A binder for the head decoration protein of Sphingobium yanoikuyae had to cover a chemically mixed site. Leucines from a short helix and the adjoining loop lay alongside β-strands bearing aromatic, polar and charged side chains. The problem was to bury the hydrophobic groups without leaving the polar ones stripped of water and short of partners.

Target sequence: MNDLAPLMTDTIGAWVKPYKRTATGMPIKGDVITYSAHITYAPDMRRSQVPGASSTVLTAPAATVWLVDHPGIVAVGDIFTLPDGSDLKAARTERRSNGINTITKVFLS

Starting binder, a 112-residue nanobody: EVQLVESGGGLVQAGGSLRLSCVASGITLENDLLAWYRQPPGNERDWVATIYQEEINYADSVKGRFTVSRDNAKNTLYLQMNSLEPEDTATYYCWDFDEVIWGQGTLVTVSS

A model of the two together, with the target as the first chain:
Amino acid sequence: MNDLAPLMTDTIGAWVKPYKRTATGMPIKGDVITYSAHITYAPDMRRSQVPGASSTVLTAPAATVWLVDHPGIVAVGDIFTLPDGSDLKAARTERRSNGINTITKVFLS
Amino acid sequence: EVQLVESGGGLVQAGGSLRLSCVASGITLENDLLAWYRQPPGNERDWVATIYQEEINYADSVKGRFTVSRDNAKNTLYLQMNSLEPEDTATYYCWDFDEVIWGQGTLVTVSS
């Protein structure tokens, strides 16, 4: 059974590619397509670890998103608008299928 | 190989309690988005509850009666069902969103 609608009570906005950009190359928000999703936010704002080795920021994404049977491929750098109004980029994605359903997991920062 | 195996179902009288278990092998459940679903006889599968780390959400129909927990050392997801009603009769399934896998299900029958 592939209907997970009750679980997907969140919505997320995917910025439509290609992005419009400023003169300095910064992406400008254009059209947005909304999708049902499950979204989990990082538990607190002090996610940076004690100063040290590189890459410690990547242990705590700002948000994690699960998309069921998402119609497209999410690429690193894709921009999403979350329900709280924040705009975050896909830092890492995972995609897995069991032959019936496909789950796309997006780590946003 | 990744497997989810539910157990703990059975026949119980209304007002009773049961605890369901979902034991995972081949993966670690701790960082996965996990859920319980149920399928009443002759009906579609309905969402019951979801757990991700410390965040737990319940369907309105089970709030206050059902409790989800996870024991990371045993790699097991639990569903504690209290104050059972005949409408809770269903096959209960665990689901792992990250692995995209269902368990085989365990039947719960609540008699009046």
């Amino acid at each position: 059974m592939n209907d997970l609608a009750p679980l997907m009570t969140d919505t997320i906005g995917a910025w439509v590619k290609p992005y419009k950009r400023t003169a300095t190359g910064m992406p400008i928000k254009g059209d947005v397509i909304t999708y049902s999703a499950h979204i989990t936010y990082a538990p607190d704002m002090r996610r940076s670890q004690v100063p040290g080795a590189s890459s410690t920021v990547l242990t705590a994404p700002a948000a994690t998103v699960w998309l069921v049977d998402h119609p497209g491929i999410v690429a690193v750098g894709d921009i999403f608008t979350l329900p709280d109004g924040s705009d975050l980029k896909a830092a890492r994605t995972e995609r897995r299928s069991n032959g019936i359903n496909t789950i796309t997991k997006v780590f946003l920062s | 190989e990744v497997q989810l195996v539910e157990s703990g179902g059975g026949l119980v009288q209304a007002g009773g309690s049961l605890r369901l278990s979902c034991v995972a092998s081949g993966i670690t459940l701790e960082n996965d988005l996990l859920a319980w679903y149920r399928q009443p006889p002759g009906n579609e599968r309905d969402w019951v509850a979801t757990i991700y780390q410390e965040e737990i959400n319940y369907a309105d129909s089970v709030k206050g009666r059902f409790t989800v927990s996870r024991d990371n050392a045993k790699n097991t997801l639990y569903l504690q069902m209290n104050s059972l009603e005949p409408e809770d009769t269903a096959t209960y399934y665990c689901w792992d969103f990250d692995e995209v896998i269902w368990g085989q299900g365990t039947l719960v029958t609540v008699s009046s």

Residues were numbered sequentially along each chain, not by an antibody scheme. All structures and outcomes here were computed, with a structure predictor's rating of the interface deciding each comparison in place of an experiment. Each variant was made from, and compared with, the best design so far, called the template. Edits always refer to the binder.

## Variant 1: L33F

L33F, in CDR1, had a positive predicted effect, and the variant became the template. Like the leucine, the phenylalanine lay against target H38 and W66, but its broad, flat ring probably suited these aromatic partners better. Elsewhere, framework residues Y37 and R45 gained a backbone hydrogen bond and a salt bridge, respectively, with target D3, while binder F97 and V100 lost touch with target V68 and N101.

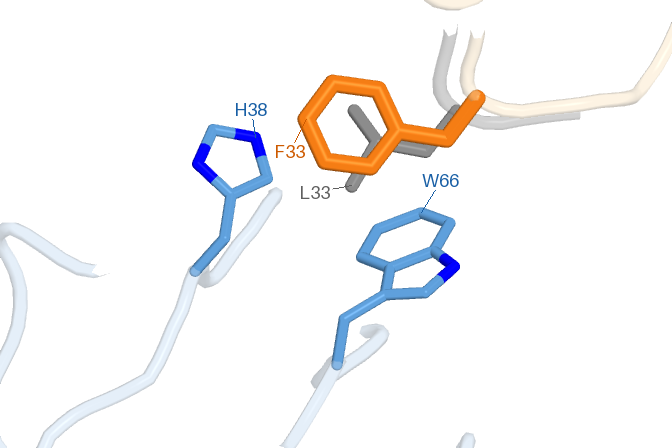
L33F beside target H38 and W66, with the old side chain in gray, the new one in orange and target residues in blue. Throughout, dashed lines are the polar contacts of just the one model drawn; the text counts only contacts that most of the models share.

## Variant 2: F33A

With F33A, the modelled interface deteriorated severely. The model could no longer place the binder reliably, so no new contacts could be read. A methyl group presumably could not fill the space against target H38 and W66 that leucine and phenylalanine had both occupied.

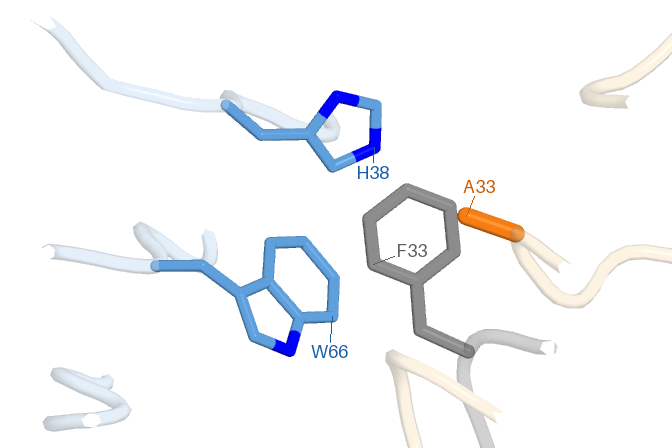
F33A with target H38 and W66.

## Variant 3: D98M

The CDR3 edit D98M was far inferior by the score. The aspartate had formed a salt bridge with target K105 and a backbone hydrogen bond with target R96, although it sat near the like-charged target E94. Methionine yielded no dependable binding geometry, suggesting that the attraction to the lysine was worth more than relief from the neighbouring acid.

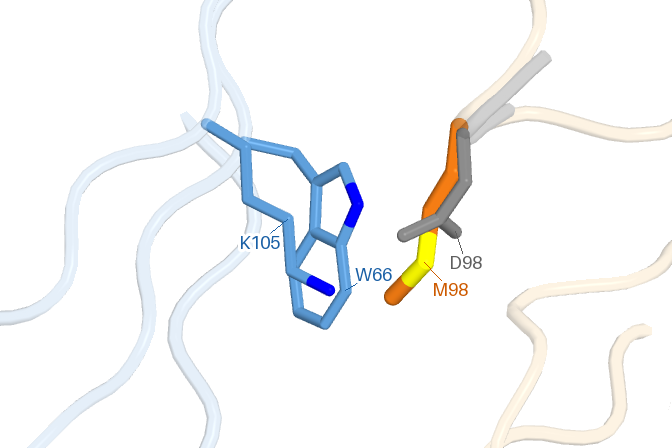
D98M laid onto the earlier design's pose, with target W66 and K105.

## Variant 4: Y52F

Y52F, in CDR2, underperformed badly in silico. The tyrosine had rested against target T40 and W66, and removing only its hydroxyl left the arrangement of the complex uncertain. No hydrogen bond to the target had been assigned to that group, so the contacts did not explain the size of the loss.

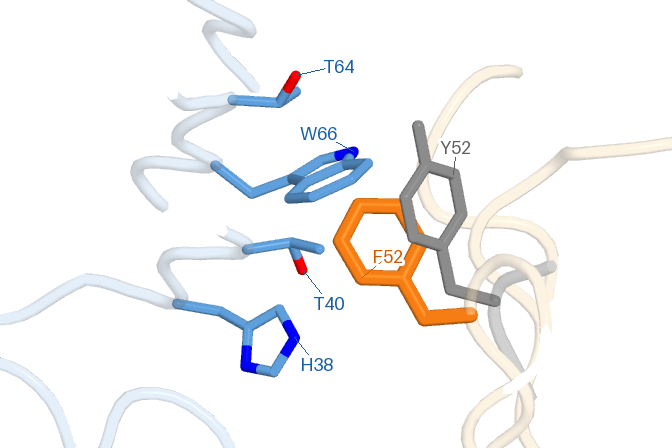
Y52F superimposed on the earlier design's pose, near target H38, T40, T64 and W66.

## Variant 5: W95L and E99Q

The CDR3 pair W95L and E99Q was predicted to bind better, and both edits were carried forward. The tryptophan had covered target L4 and I103, whereas leucine only grazed L4. At binder position 99, a salt bridge with target R96 gave way to a hydrogen bond and close packing with the same arginine.

Binder F33 also reached target L7, and binder F97 gained target W66 and V68. Removing the bulky indole may have let these neighbours settle, but neither edit could be credited alone.

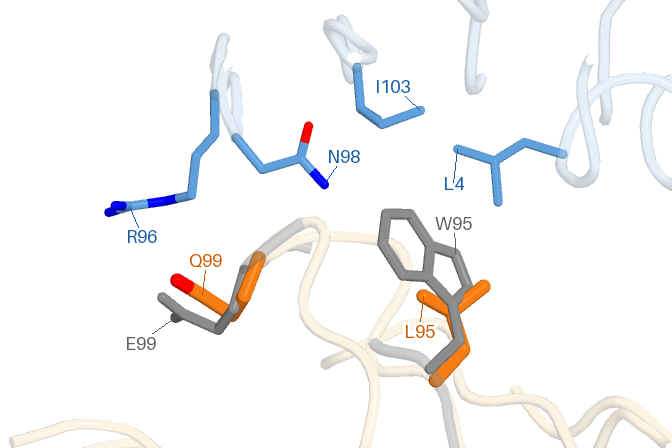
W95L and E99Q with target L4, R96, N98 and I103.

## Variant 6: Y52F

On the updated template, the predicted effect of Y52F was strongly negative. This time a complex could be read, in which phenylalanine kept both target T40 and W66, while binder Y37 lost contact with target L7. The repeated penalty pointed to a role for the hydroxyl, perhaps in solvation or in holding the loop's shape, that the contacts did not reveal.

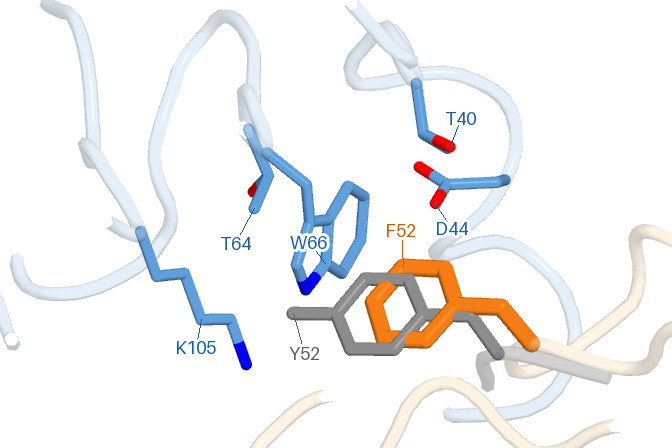
Y52F among target T40, D44, T64, W66 and K105.

## Variant 7: D98N and Q99R

Together, D98N and Q99R were predicted to bind much worse, and the model found no convincing placement. In the template, binder D98 had hydrogen-bonded to target W66 and paired with target K105. Asparagine kept its shape but not its charge, while arginine at binder position 99 would have brought a positive charge toward target R96. Either could have been responsible.

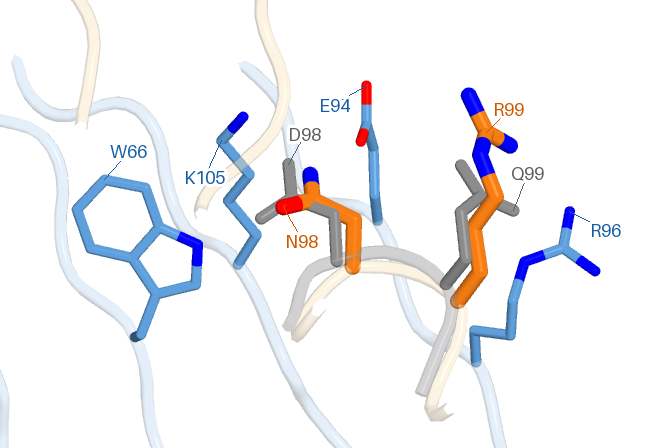
D98N and Q99R laid onto the earlier design's pose, with target W66, E94, R96 and K105.

## Variant 8: F33Q and D98W

The combination of F33Q and D98W fell far below the template by the score. No trustworthy complex emerged. A polar amide replaced the ring that had met target L7, H38 and W66, and a bulky indole replaced the charged partner of target K105. Both positions had already proved sensitive, and their contributions could not be separated.

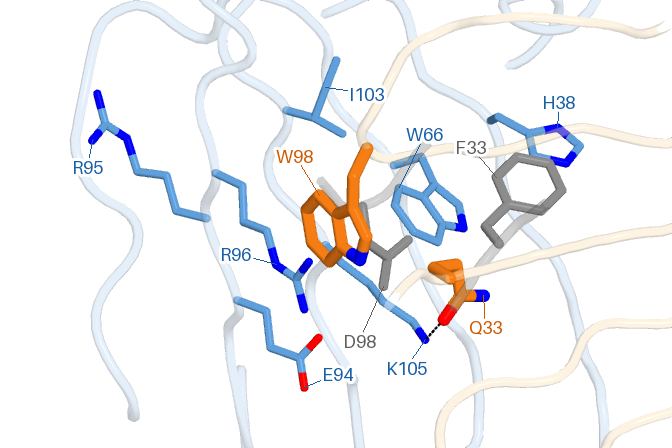
F33Q and D98W with target residues including H38, W66, E94, R96 and K105.

## Variant 9: F97M

F97M, in CDR3, left the predicted outcome essentially unchanged and was not adopted. The phenylalanine had spanned target L4, L7, M8, W66, V68 and I103, of which methionine retained only L7 and I103. That so much contact could be shed without penalty suggested that hydrophobic cover of those two residues was the main job of this position.

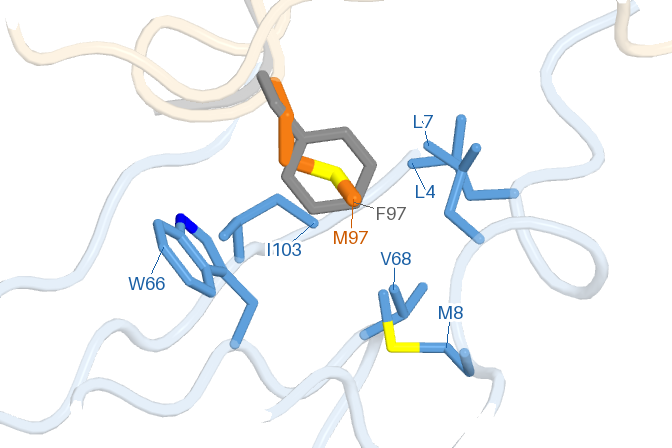
F97M with target L4, L7, M8, W66, V68 and I103.

## Variant 10: L95K and F97Y

Introducing L95K with F97Y made the modelled interface deteriorate sharply. The binder's position became too uncertain for contacts to be assigned. The edits would have put a charge near target L4 and a hydroxyl into the largely nonpolar patch around target L7 and I103. Burying either group without a partner could have been costly.

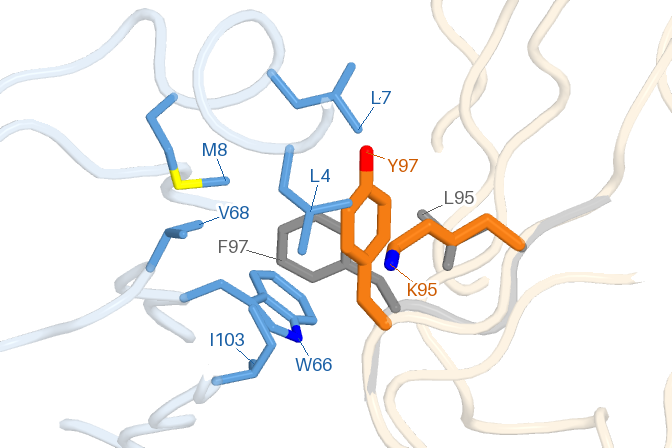
L95K and F97Y superimposed on the earlier design's pose, with target L4, L7, M8, W66, V68 and I103.

## Variant 11: F33L and T50S

The variant carrying F33L and the CDR2 edit T50S underperformed in silico. Leucine kept target H38 and W66 but no longer reached target L7, and serine, a methyl group short of threonine, only brushed that residue. Binder Y37 lost it too. Thinner cover of target L7 was a plausible cause, although the reversion at position 33 might have been enough by itself.

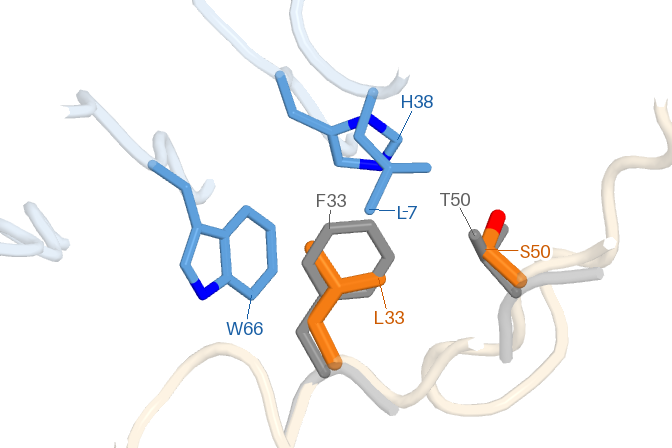
F33L and T50S around target L7, H38 and W66.

## Variant 12: A35K and F97V

A35K, in CDR1, combined with F97V had a large negative predicted effect. The alanine had scarcely met target L7, whereas lysine pressed against it and hydrogen-bonded to its backbone. Valine retained only target W66 and I103 from the ring's broad footprint. Binder F33 lost target L7, and binder Y37 lost target D3, though binder R45 gained a hydrogen bond there. Crowding by the lysine or the shrinkage at position 97 could each have contributed.

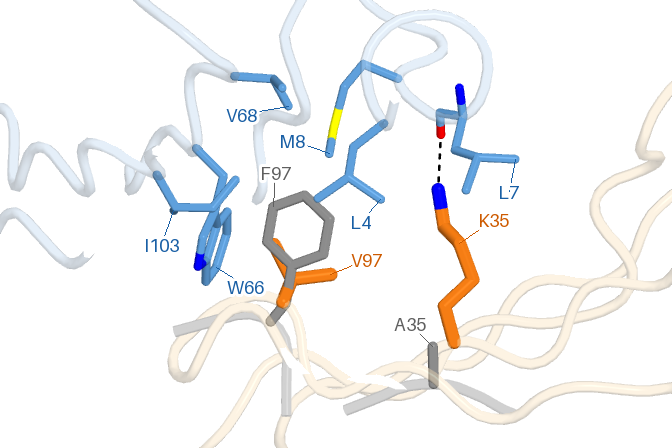
A35K and F97V with target L4, L7, M8, W66, V68 and I103.

## Variant 13: E55T

The CDR2 edit E55T was inferior by the score. The glutamate had hydrogen-bonded to target H38 and T40, while threonine made no persistent contact with the target. Although still polar, it was probably too short to reach the strand.

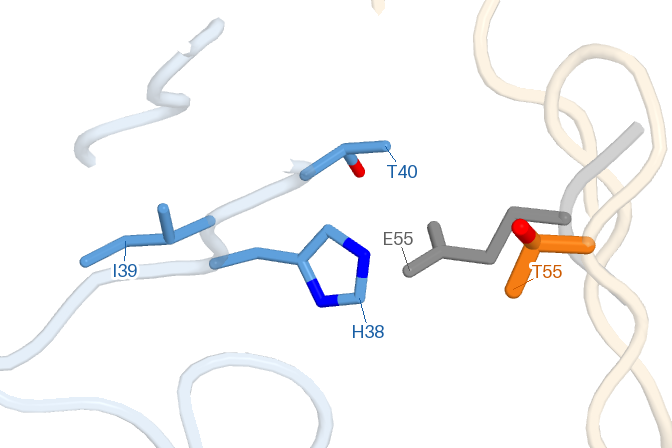
E55T opposite target H38, I39 and T40.

## Variant 14: F97V

Made alone, F97V outperformed the template in silico and was retained. Valine touched only target L7 and I103, as methionine had, and binder T50 lost its contact with target L7. The contacts therefore did not explain the gain, though a compact, β-branched side chain may have fitted with less strain or steadied CDR3. The result also implicated A35K, alone or through its pairing with valine, in the loss seen in variant 12.

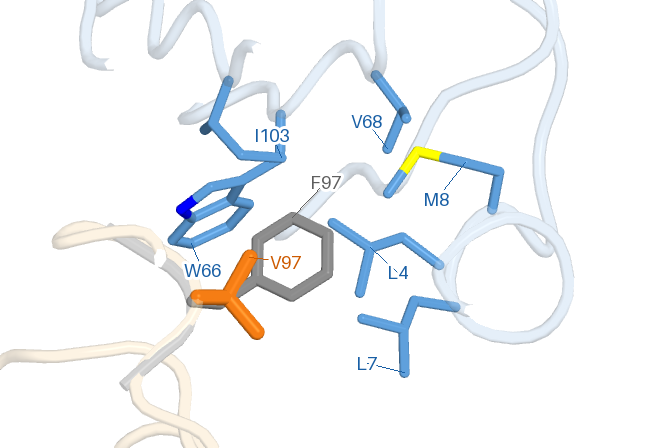
F97V with target L4, L7, M8, W66, V68 and I103.

## Variant 15: N31I and V100M

N31I in CDR1 with V100M in CDR3 was predicted to bind worse. Position 31 stayed peripheral, with isoleucine skimming target R47 as well as K105. Methionine kept the valine's contacts with target R96, N98, N101 and I103 and added L4, but the backbone hydrogen bond to target N98 disappeared, and binder V97 lost target L7. The longer side chain may have displaced the loop, although it was not tested alone.

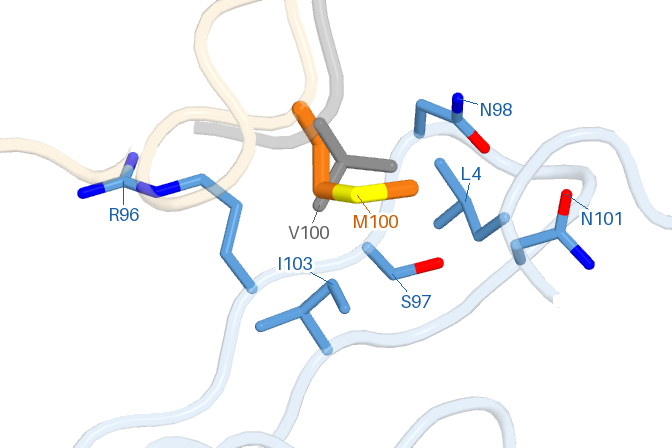
V100M with target L4, R96, S97, N98, N101 and I103.

## Variant 16: F33W and V97A

The modelled interface deteriorated greatly under F33W and V97A. Tryptophan kept target L7, H38 and W66 and added M8, but alanine was barely within reach of target L7 and I103. Binder Q99 also lost its packing against target R96. Extra bulk at one position evidently did not make up for its removal at the other, and the indole may itself have been too large.

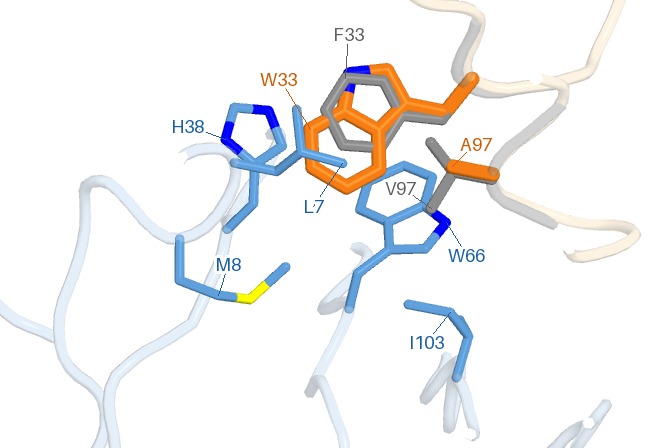
F33W and V97A with target L7, M8, H38, W66 and I103.

## Variant 17: V97E

For V97E, the predicted effect was heavily negative, and no reliable complex was obtained. A carboxylate between target L7 and I103 would have given up water with no compensating partner. This reading agreed with the tolerance of phenylalanine, methionine and valine here, all of them nonpolar.

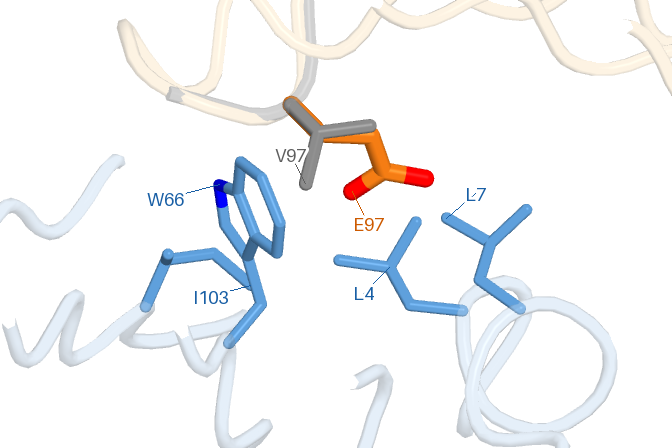
V97E laid onto the earlier design's pose, with target L4, L7, W66 and I103.

## Variant 18: D98T

D98T underperformed by a wide margin in silico. Threonine still touched target W66, but lost the hydrogen bond to it and the salt bridge with target K105. Further away, binder R45 parted from target D3 and binder F33 from target L7. Every replacement of this aspartate had removed its charge and fared far worse, twice as a single edit, which suggested that the carboxylate anchored the loop.

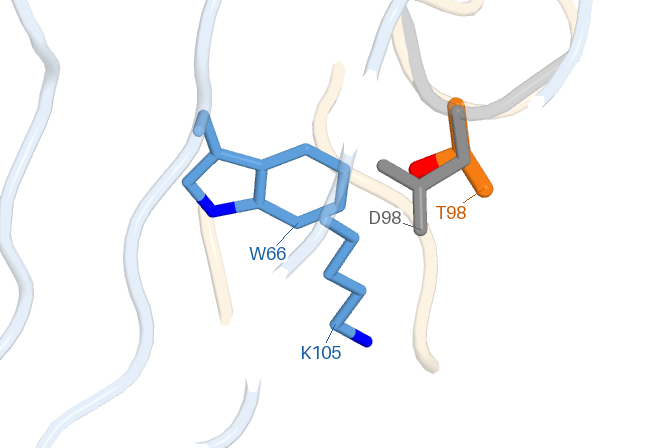
D98T beside target W66 and K105.

## Variant 19: F33L and Q99E

Restoring two starting residues through F33L and Q99E gave a variant inferior by the score. Leucine again fell short of target L7, while glutamate recovered the salt bridge with target R96 in place of the glutamine's hydrogen bond and packing. New contacts from binder N31 to target K105 and binder D98 to target W66 did not compensate. Since the ring at position 33 had already shown its value, the separate effect of Q99E remained unknown.

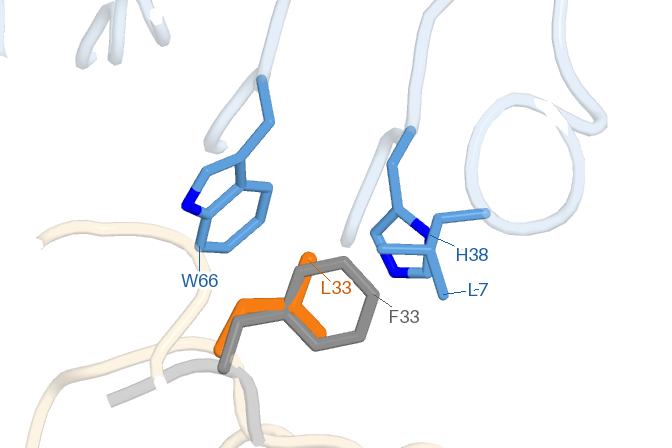
F33L with target L7, H38 and W66.

## What the predictions favored

The best design was variant 14, which carried L33F, W95L, F97V and E99Q. It was far superior to the starting nanobody by the score, and its interface was modelled with confidence.

Final sequence: EVQLVESGGGLVQAGGSLRLSCVASGITLENDFLAWYRQPPGNERDWVATIYQEEINYADSVKGRFTVSRDNAKNTLYLQMNSLEPEDTATYYCLDVDQVIWGQGTLVTVSS

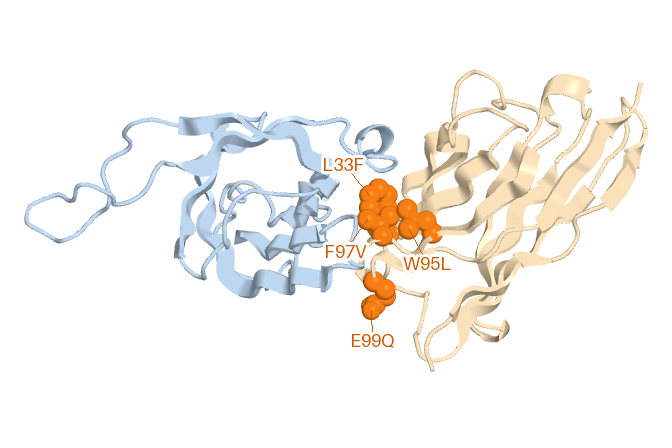
The whole final complex, with the target in pale blue, the binder in pale orange and side chains that differ from the start as orange spheres.

The predictions favored a fitted hydrophobic centre, with phenylalanine at binder position 33 against target L7, H38 and W66, and a compact nonpolar residue, best valine, at 97 against target L7 and I103. Around it, they favored aspartate at 98 for target K105 and W66, tyrosine at 52 over target T40 and W66, and the reach of glutamate at 55 for target H38 and T40.

Support was less direct for L95, Q99 and V100, which were only edited in combination. Binder Q99 hydrogen-bonded to target R96, and V100 lay against the target's N98 loop. The unedited framework residues Y37, R45, W47 and W102 enclosed the target's N-terminal segment from D3 to L7.

The changes to avoid, by these predictions, were removing the charge at 98 or the hydroxyl at 52, shortening 55, cutting 33 back to alanine and placing an acid at 97. Lysine at 35 or 95 and alanine at 97 were also suspect, though seen only in pairs. Overall, the modelled target rewarded well-sized nonpolar side chains and well-placed polar partners more than sheer extent of contact.